A methionine begins the target's chain and forms part of the site, alongside a short hydrophobic strand and helices that mix charged and nonpolar side chains. The target is a RelE family toxin from a type II toxin-antitoxin system of Streptomyces, and the binder is a nanobody.

Target sequence: MPLVLSRAAARALQRLERSDAREHARIREHLAEIEADPTGRHSTALVHLRGRRSRCGAWRLMYDLGDPIRVRTISHRRNAYAQKG

Starting nanobody: EVQLVESGGGLVQAGGFLRLSCELRGSSVDIYGVAWFRQAPGKEREFVAGMAISAYYAEFVKGRFTISRDNAKSTVYLQMSSLKPEDTAIYFCARGDDYDYPYRDGAPGYWGRGTQVTVSS

Predicted starting complex, target first:
Amino acid sequence: MPLVLSRAAARALQRLERSDAREHARIREHLAEIEADPTGRHSTALVHLRGRRSRCGAWRLMYDLGDPIRVRTISHRRNAYAQKG
Amino acid sequence: EVQLVESGGGLVQAGGFLRLSCELRGSSVDIYGVAWFRQAPGKEREFVAGMAISAYYAEFVKGRFTISRDNAKSTVYLQMSSLKPEDTAIYFCARGDDYDYPYRDGAPGYWGRGTQVTVSS
Repeated sequence: MPLVLSRAAARALQRLERSDAREHARIREHLAEIEADPTGRHSTALVHLRGRRSRCGAWRLMYDLGDPIRVRTISHRRNAYAQKG
Repeated sequence: EVQLVESGGGLVQAGGFLRLSCELRGSSVDIYGVAWFRQAPGKEREFVAGMAISAYYAEFVKGRFTISRDNAKSTVYLQMSSLKPEDTAIYFCARGDDYDYPYRDGAPGYWGRGTQVTVSS
């Protein structure tokens, strides 16, 4: 099941690639895990029907199940609750 | 307006290789799903390869073709090797809309006009 990123999630990943290549690689690996097993142990169901949350270290990935799987946000834990969107 | 322009097609001998290019004009390529399709005469257009976060390949082309992109040039590539006469087709580039991935014919998005690939024995 292909996985795509929102504009916001893609920009977050691009910024991380420039600032911390190791963490960028870890998050790309985690995106591949979501793509392969979107409702696995890493994943928590959200209140709305298709919403999921997954954690990778200090990062939170919010996404919606579907065809394709749609990643809404990739945000750092410290900032996750401040950003609704 | 978003416009996709394919190039790099031509006549090549079996066993040869080509690199197809698709320039996206009026659009970036880094945040969209992109794909290559092909259509041989009298056949339905079929998926060849696509890229979003991961690359995906149709079973029949896995191992011989590689999809890639160059975000700075807004260009998508299809590197084809070990070409066979059955690879003869018009090759089309496609881009999805926001949150979309054009891995099926008829999926939402933008399409190019295609570039002819002809593989002789």

Residues are numbered sequentially along each chain, not by an antibody scheme. All structures and outcomes here are computed, and only experiments could confirm them. Each step mutates the baseline, the best nanobody so far.

## Step 1: Positions 56, 100 and 104

Problem: What happens when the starting nanobody takes Tyr56 to Phe in CDR2, with Asp100 to Tyr and Arg104 to Met in CDR3?

Solution: It becomes a poorer predicted binder, so the start remains the baseline. A hydroxyl and two charges are replaced, but neither design can be placed reliably on the target, so contacts offer no explanation.

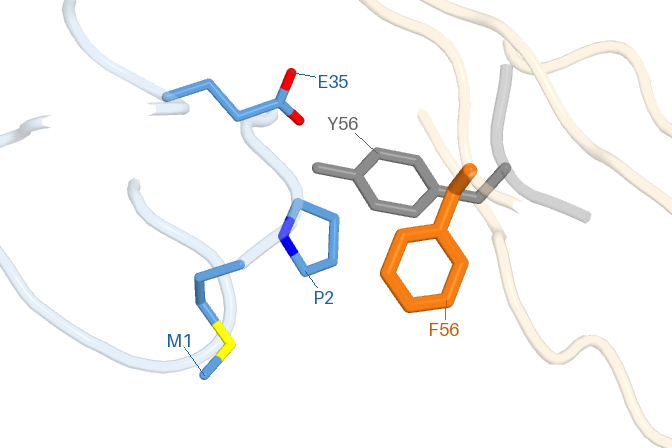
Tyr56 to Phe, with the old side chain in gray, the new one in orange, and target Met1, Pro2 and Glu35 in blue. Here and below, any dashes link polar atoms that lie close in one sampled model; the description keeps to bonds found in a majority of the models.

## Step 2: Position 98

Problem: How does Asp98 to Asn in CDR3 fare?

Solution: This too is a poorer predicted binder and is dropped. The amide keeps aspartate's shape without its charge, but with neither complex well defined, the cause is unclear.

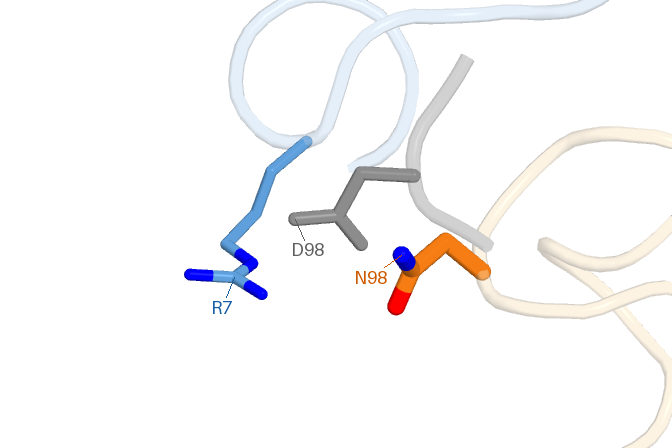
Asp98 to Asn, shown with target Arg7.

## Step 3: Position 103

Problem: What does Tyr103 to Lys do in CDR3?

Solution: It gives a better predicted binder, which becomes the baseline. The nanobody now has a credible position on the target, where Lys103 rests against target Asp67 and hydrogen-bonds to its backbone. A flexible, positive side chain plausibly suits this acidic spot.

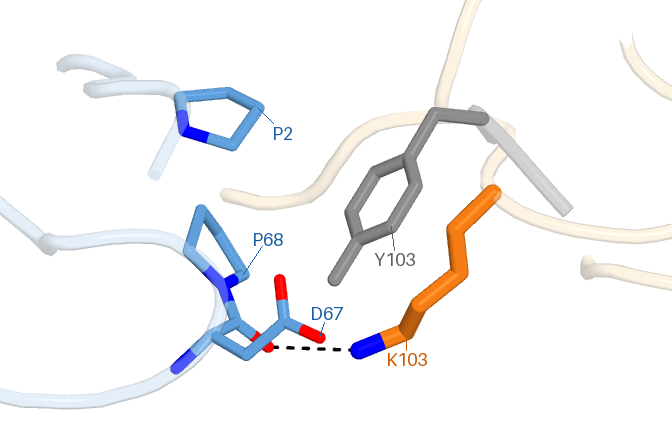
Tyr103 to Lys, with target Pro2, Asp67 and Pro68.

## Step 4: Position 30

Problem: What follows from Asp30 to Ser in CDR1?

Solution: The variant is a far poorer predicted binder, and Asp30 stays. The aspartate only grazes target Gln14 and Arg28, yet with serine the whole docking becomes uncertain. Attraction to Arg28 may matter, though such light contacts do not explain so large a loss.

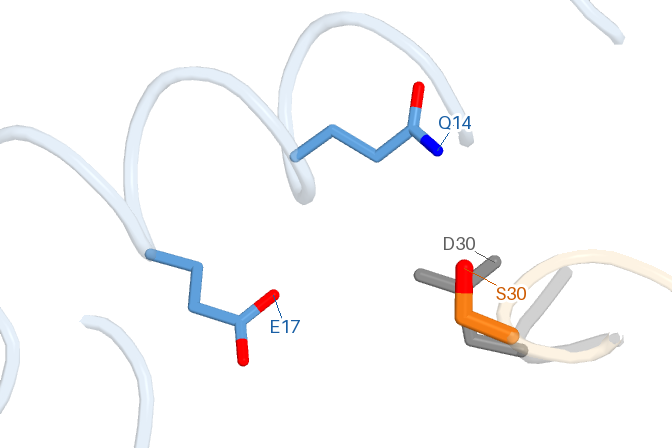
Asp30 to Ser, overlaid on the baseline's pose, with target Gln14 and Glu17.

## Step 5: Position 54

Problem: How does CDR2 respond to Ser54 to Tyr?

Solution: A poorer predicted binder results, so serine is kept. Ser54 hydrogen-bonds to target Glu35 through both backbone and side chain, whereas tyrosine lies against target Ala32. Elsewhere, binder Tyr32 gains a hydrogen bond to target Arg7, and binder Tyr101 leaves target Asp67. The new contacts apparently do not repay the lost ones.

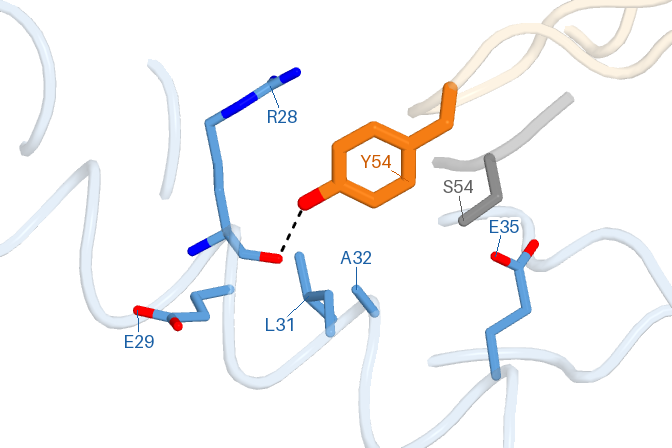
Ser54 to Tyr, with target Leu31, Ala32 and Glu35.

## Step 6: Positions 30, 54 and 100

Problem: What comes of combining Asp30 to Ser, Ser54 to Met and Asp100 to Glu, one in each CDR?

Solution: The combination is a far poorer predicted binder and is discarded. The baseline's hydrogen bonds from Ser54 to target Glu35 and salt bridge from Asp100 to target Arg70 give way to an ill-defined complex. Asp30 to Ser does similar damage alone, so the other two mutations cannot be judged.

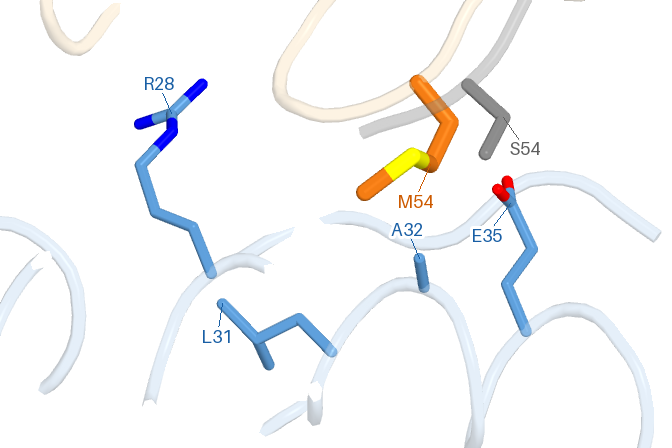
Ser54 to Met, with target Arg28, Leu31, Ala32 and Glu35.

## Step 7: Positions 52, 54 and 100

Problem: What comes of Ala52 to Leu in CDR2, together with Ser54 to Met and Asp100 to Glu?

Solution: This is a better predicted binder, and all three mutations enter the baseline. The nanobody shifts on the target. Where Ala52 only brushed the surface, Leu52 presses on target Leu3 and Val4, and its backbone hydrogen-bonds to target Arg28. Met54 lies along target Ala32, Glu35 and Ala36, keeping the backbone bond to Glu35. Glu100 touches target Val4 in place of the old salt bridge to target Arg70.

Binder Asp30 also gains contacts with target Glu17, His24 and Arg28, while binder Ile53 and Tyr99 lose theirs with target Leu3 and Arg70, respectively. Fuller nonpolar packing may drive the gain, but this step isolates no single mutation.

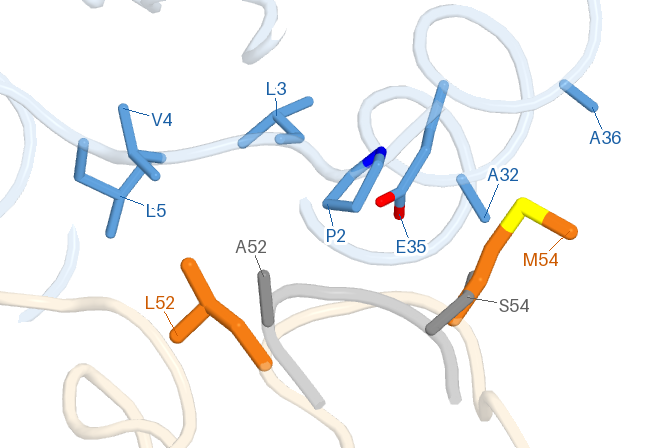
Ala52 to Leu and Ser54 to Met, with target Leu3, Val4, Ala32, Glu35 and Ala36.

## Step 8: Position 54

Problem: What is the effect of Met54 to Tyr?

Solution: The design is a far poorer predicted binder, so Met54 remains. Methionine fits along the target helix at Ala32, Glu35 and Ala36, while the tyrosine variant finds no convincing placement. A rigid ring probably follows this surface less easily than a slender chain.

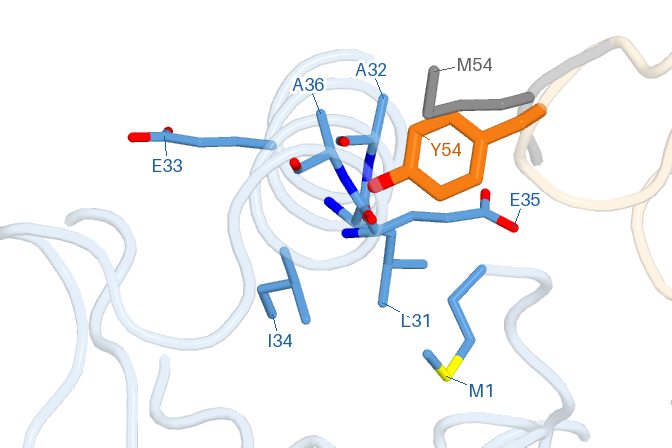
Met54 to Tyr, overlaid on the baseline's pose, with target Ala32, Glu35 and Ala36.

## Step 9: Position 101

Problem: How does Tyr101 to Phe in CDR3 turn out?

Solution: It yields a better predicted binder and is carried forward. Tyrosine touches target Pro2, and phenylalanine reaches both Pro2 and Val4, a nonpolar patch that likely prefers a ring without a hydroxyl. Binder Ser28 gains a hydrogen bond to target Gln14, and binder Ile31 and Tyr56 settle against target Leu5 and Met1, although binder Asp30 loses some helix contacts.

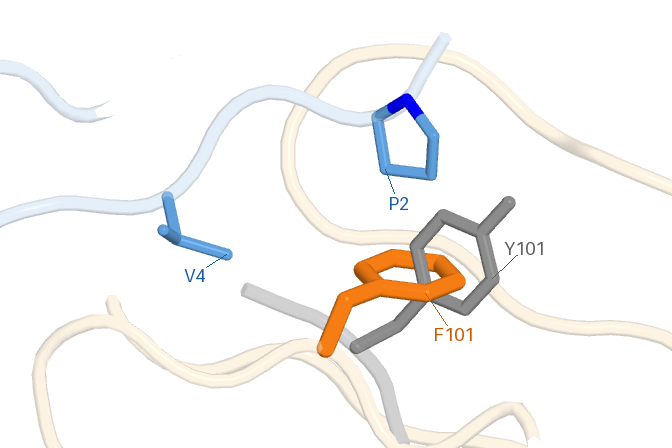
Tyr101 to Phe, with the old binder overlaid on the new pose, beside target Pro2 and Val4.

## Step 10: Positions 30, 52 and 99

Problem: What do Asp30 to Leu, Leu52 to Val and Tyr99 to Arg do together?

Solution: They make a far poorer predicted binder, with no dependable docking, and are dropped. In the baseline, Asp30 forms a salt bridge with target Arg28, and Leu52 meets target Val4. Tyr99 in CDR3 pairs backbone to backbone with target Leu5 and lies against target Ser6, Arg70 and Arg72. Another arginine there might be repelled, but any of the mutations could be responsible.

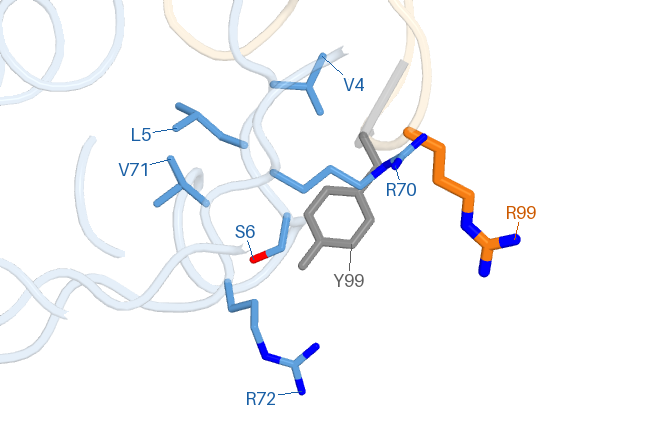
Tyr99 to Arg, with target Leu5, Ser6, Arg70 and Arg72.

## Step 11: Positions 53, 98 and 101

Problem: How does the baseline take Ile53 to Leu, Asp98 to Asn and Phe101 to Leu?

Solution: The result is a far poorer predicted binder, and none is kept. Beforehand, Ile53 in CDR2 sits on target Leu31 and Ala32, Asp98 forms a salt bridge with target Arg7, and Phe101 covers target Pro2 and Val4. Afterwards the complex is too uncertain to read. Lost charge and altered shape may both contribute.

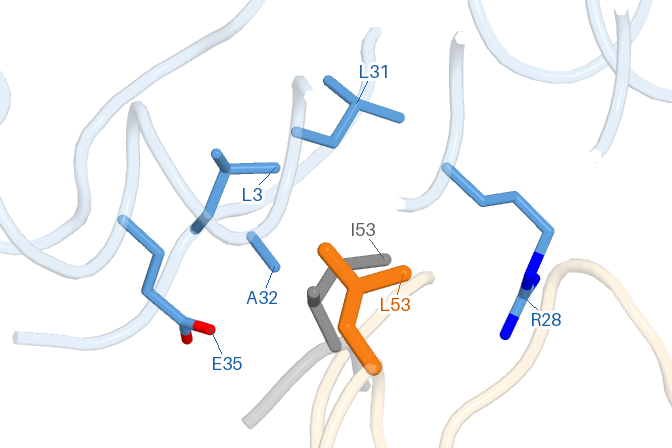
Ile53 to Leu, with target Leu3, Leu31 and Ala32.

## Step 12: Position 56

Problem: What does Tyr56 to Phe do on its own?

Solution: It makes a far poorer predicted binder, so tyrosine stays. Tyr56 nestles against target Met1, Pro2 and Glu35, hydrogen-bonding to the Met1 backbone and to Glu35. Phenylalanine retains only the Pro2 contact, suggesting that the hydroxyl anchors the ring. Binder Leu52 gains contact with target Leu3 and Leu5, but binder Ile31 leaves Leu5, and binder Lys103 loses its salt bridge to target Asp67.

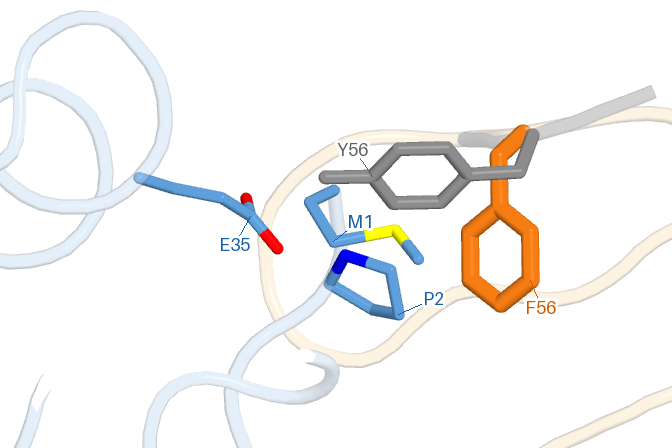
Tyr56 to Phe, with target Met1, Pro2 and Glu35.

## Step 13: Position 56

Problem: What about Tyr56 to Asn?

Solution: Asparagine gives a poorer predicted binder and is not adopted, though it costs less than phenylalanine. It preserves both hydrogen bonds and the contact with target Pro2, but no longer packs against target Met1 or Glu35. The losses at binder Ile31 and Lys103 recur. This position seems to need both a polar group and a ring.

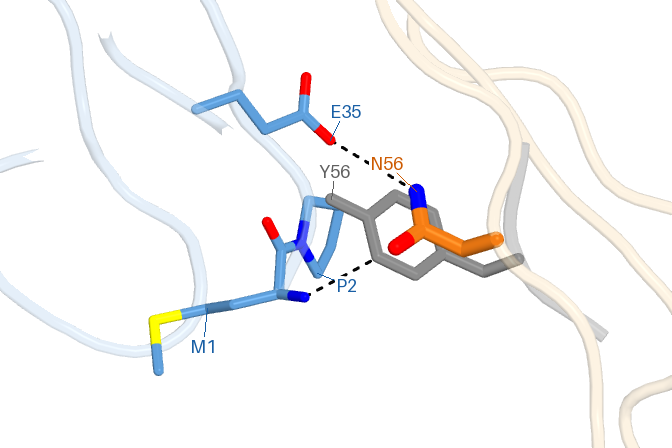
Tyr56 to Asn, with target Met1, Pro2 and Glu35.

## Step 14: Positions 52, 56 and 99

Problem: Where do Leu52 to Phe, Tyr56 to Arg and Tyr99 to Trp lead?

Solution: They lead to a far poorer predicted binder, and the baseline stands. Phe52 touches target Leu3 and Leu5 instead of Val4. Arg56 still meets target Met1 and Pro2 but lacks tyrosine's hydrogen bonds. Trp99 stays by target Arg70 and Arg72 but loses the backbone pairing with target Leu5, and binder Lys103 loses its salt bridge. The missing polar links probably matter, though their effects cannot be separated.

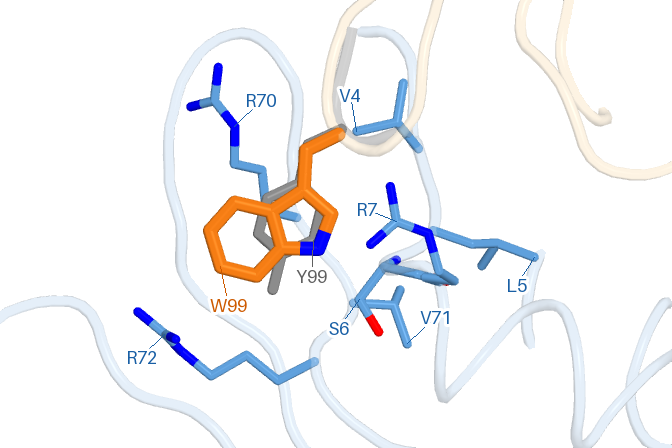
Tyr99 to Trp, with target Leu5, Ser6, Arg70 and Arg72.

## Step 15: Position 53

Problem: How does Ile53 to His compare?

Solution: It is a far poorer predicted binder, and isoleucine is retained. Ile53 rests on target Leu31 and Ala32, whereas the histidine variant has no clear binding position. A polar ring is presumably ill suited to this nonpolar part of the helix.

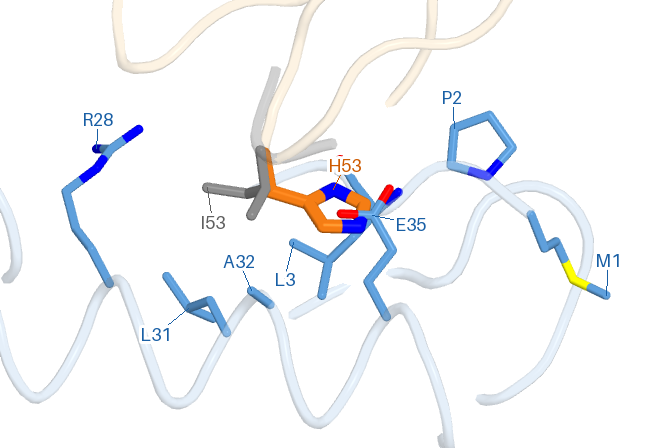
Ile53 to His, overlaid on the baseline's pose, with target Arg28, Leu31 and Ala32.

## Step 16: Positions 52, 100 and 101

Problem: What results from Leu52 to Trp, Glu100 to Leu and Phe101 to Tyr?

Solution: A far poorer predicted binder emerges and is set aside. All three baseline residues touch target Val4, Glu100 only faintly, and the variant cannot be placed with confidence. Tyr101 undoes an earlier gain and tryptophan may crowd the strand, but each mutation's share is unknown.

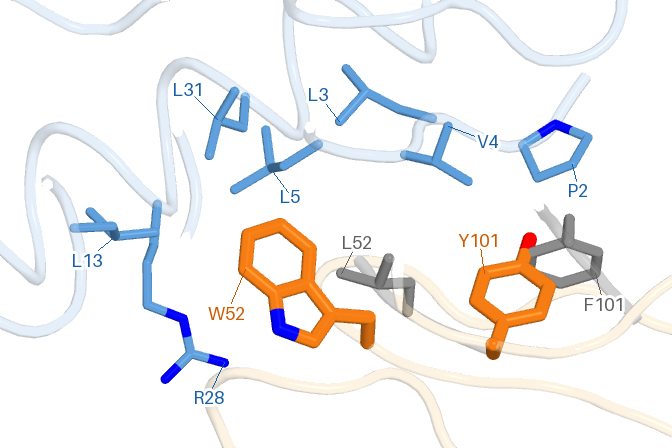
Leu52 to Trp and Phe101 to Tyr, with target Pro2, Leu3, Val4 and Leu5.

## Step 17: Position 52

Problem: What happens with Leu52 to Ala, which restores the starting residue?

Solution: The nanobody becomes a far poorer predicted binder, so leucine stays. Alanine gives up the packing on target Val4 and merely skims target Leu3 and Glu35. The binder's CDR1 also loses contacts with target Gln14 and Arg28. Leucine's bulk may therefore help seat the neighboring loop too.

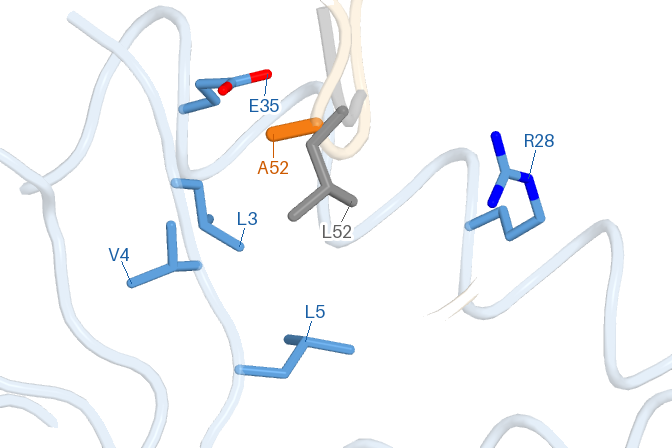
Leu52 to Ala, with target Leu3, Val4, Arg28 and Glu35.

## Step 18: Position 52

Problem: How does Leu52 to Ile, a swap of isomers, fare?

Solution: Isoleucine makes a far poorer predicted binder and is rejected. Leucine's contact with target Val4 gives way to an uncertain complex. Since size and hydrophobicity hardly change, branching next to the backbone is the likely difficulty.

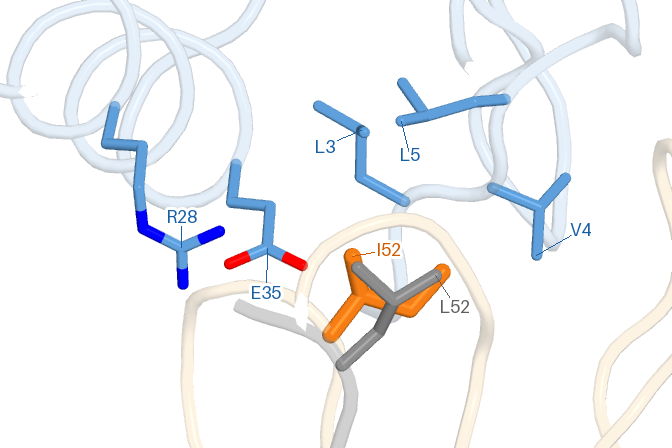
Leu52 to Ile, with target Leu3, Val4 and Leu5.

## The final design

The best design is the baseline from step 9, carrying Ala52 to Leu, Ser54 to Met, Asp100 to Glu, Tyr101 to Phe and Tyr103 to Lys. It is a far better predicted binder than the start, though its interface is modelled with only moderate confidence.

Final sequence: EVQLVESGGGLVQAGGFLRLSCELRGSSVDIYGVAWFRQAPGKEREFVAGMLIMAYYAEFVKGRFTISRDNAKSTVYLQMSSLKPEDTAIYFCARGDDYEFPKRDGAPGYWGRGTQVTVSS

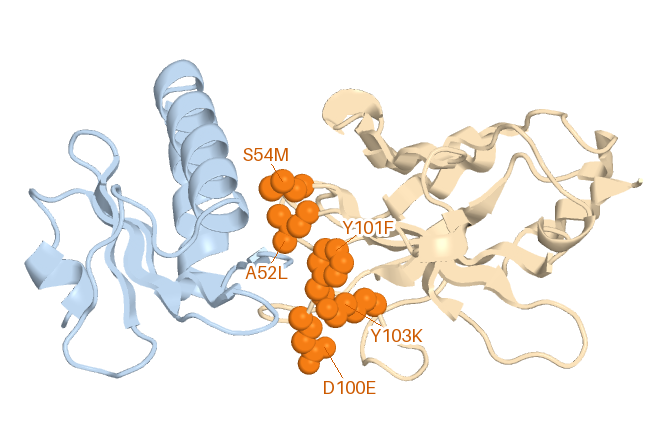
The final complex, with the target in pale blue, the binder in pale orange, and side chains that differ from the start as orange spheres.

## What this target wants

In CDR2, the predictions favor closely fitted nonpolar side chains: Leu52 on target Val4, Ile53 on target Leu31 and Ala32, and a flexible Met54 along target Glu35 and Ala36. Beside them, Tyr56 offers both a ring and a hydroxyl to target Met1 and Glu35.

In CDR3, they favor a nonpolar ring at 101 over target Pro2 and Val4, and a positive Lys103 at target Asp67. Binder Tyr99 pairs with the backbone of target Leu5, and an acidic Asp98 meets target Arg7, though neither is varied alone in this interface. In CDR1, they favor an acidic Asp30 near target Arg28, even with target Glu17 close by.

The predictions argue against removing the charge at binder positions 30 or 98, shrinking or rebranching Leu52, placing histidine at 53 or tyrosine at 54, and giving up either the ring or the hydroxyl of Tyr56.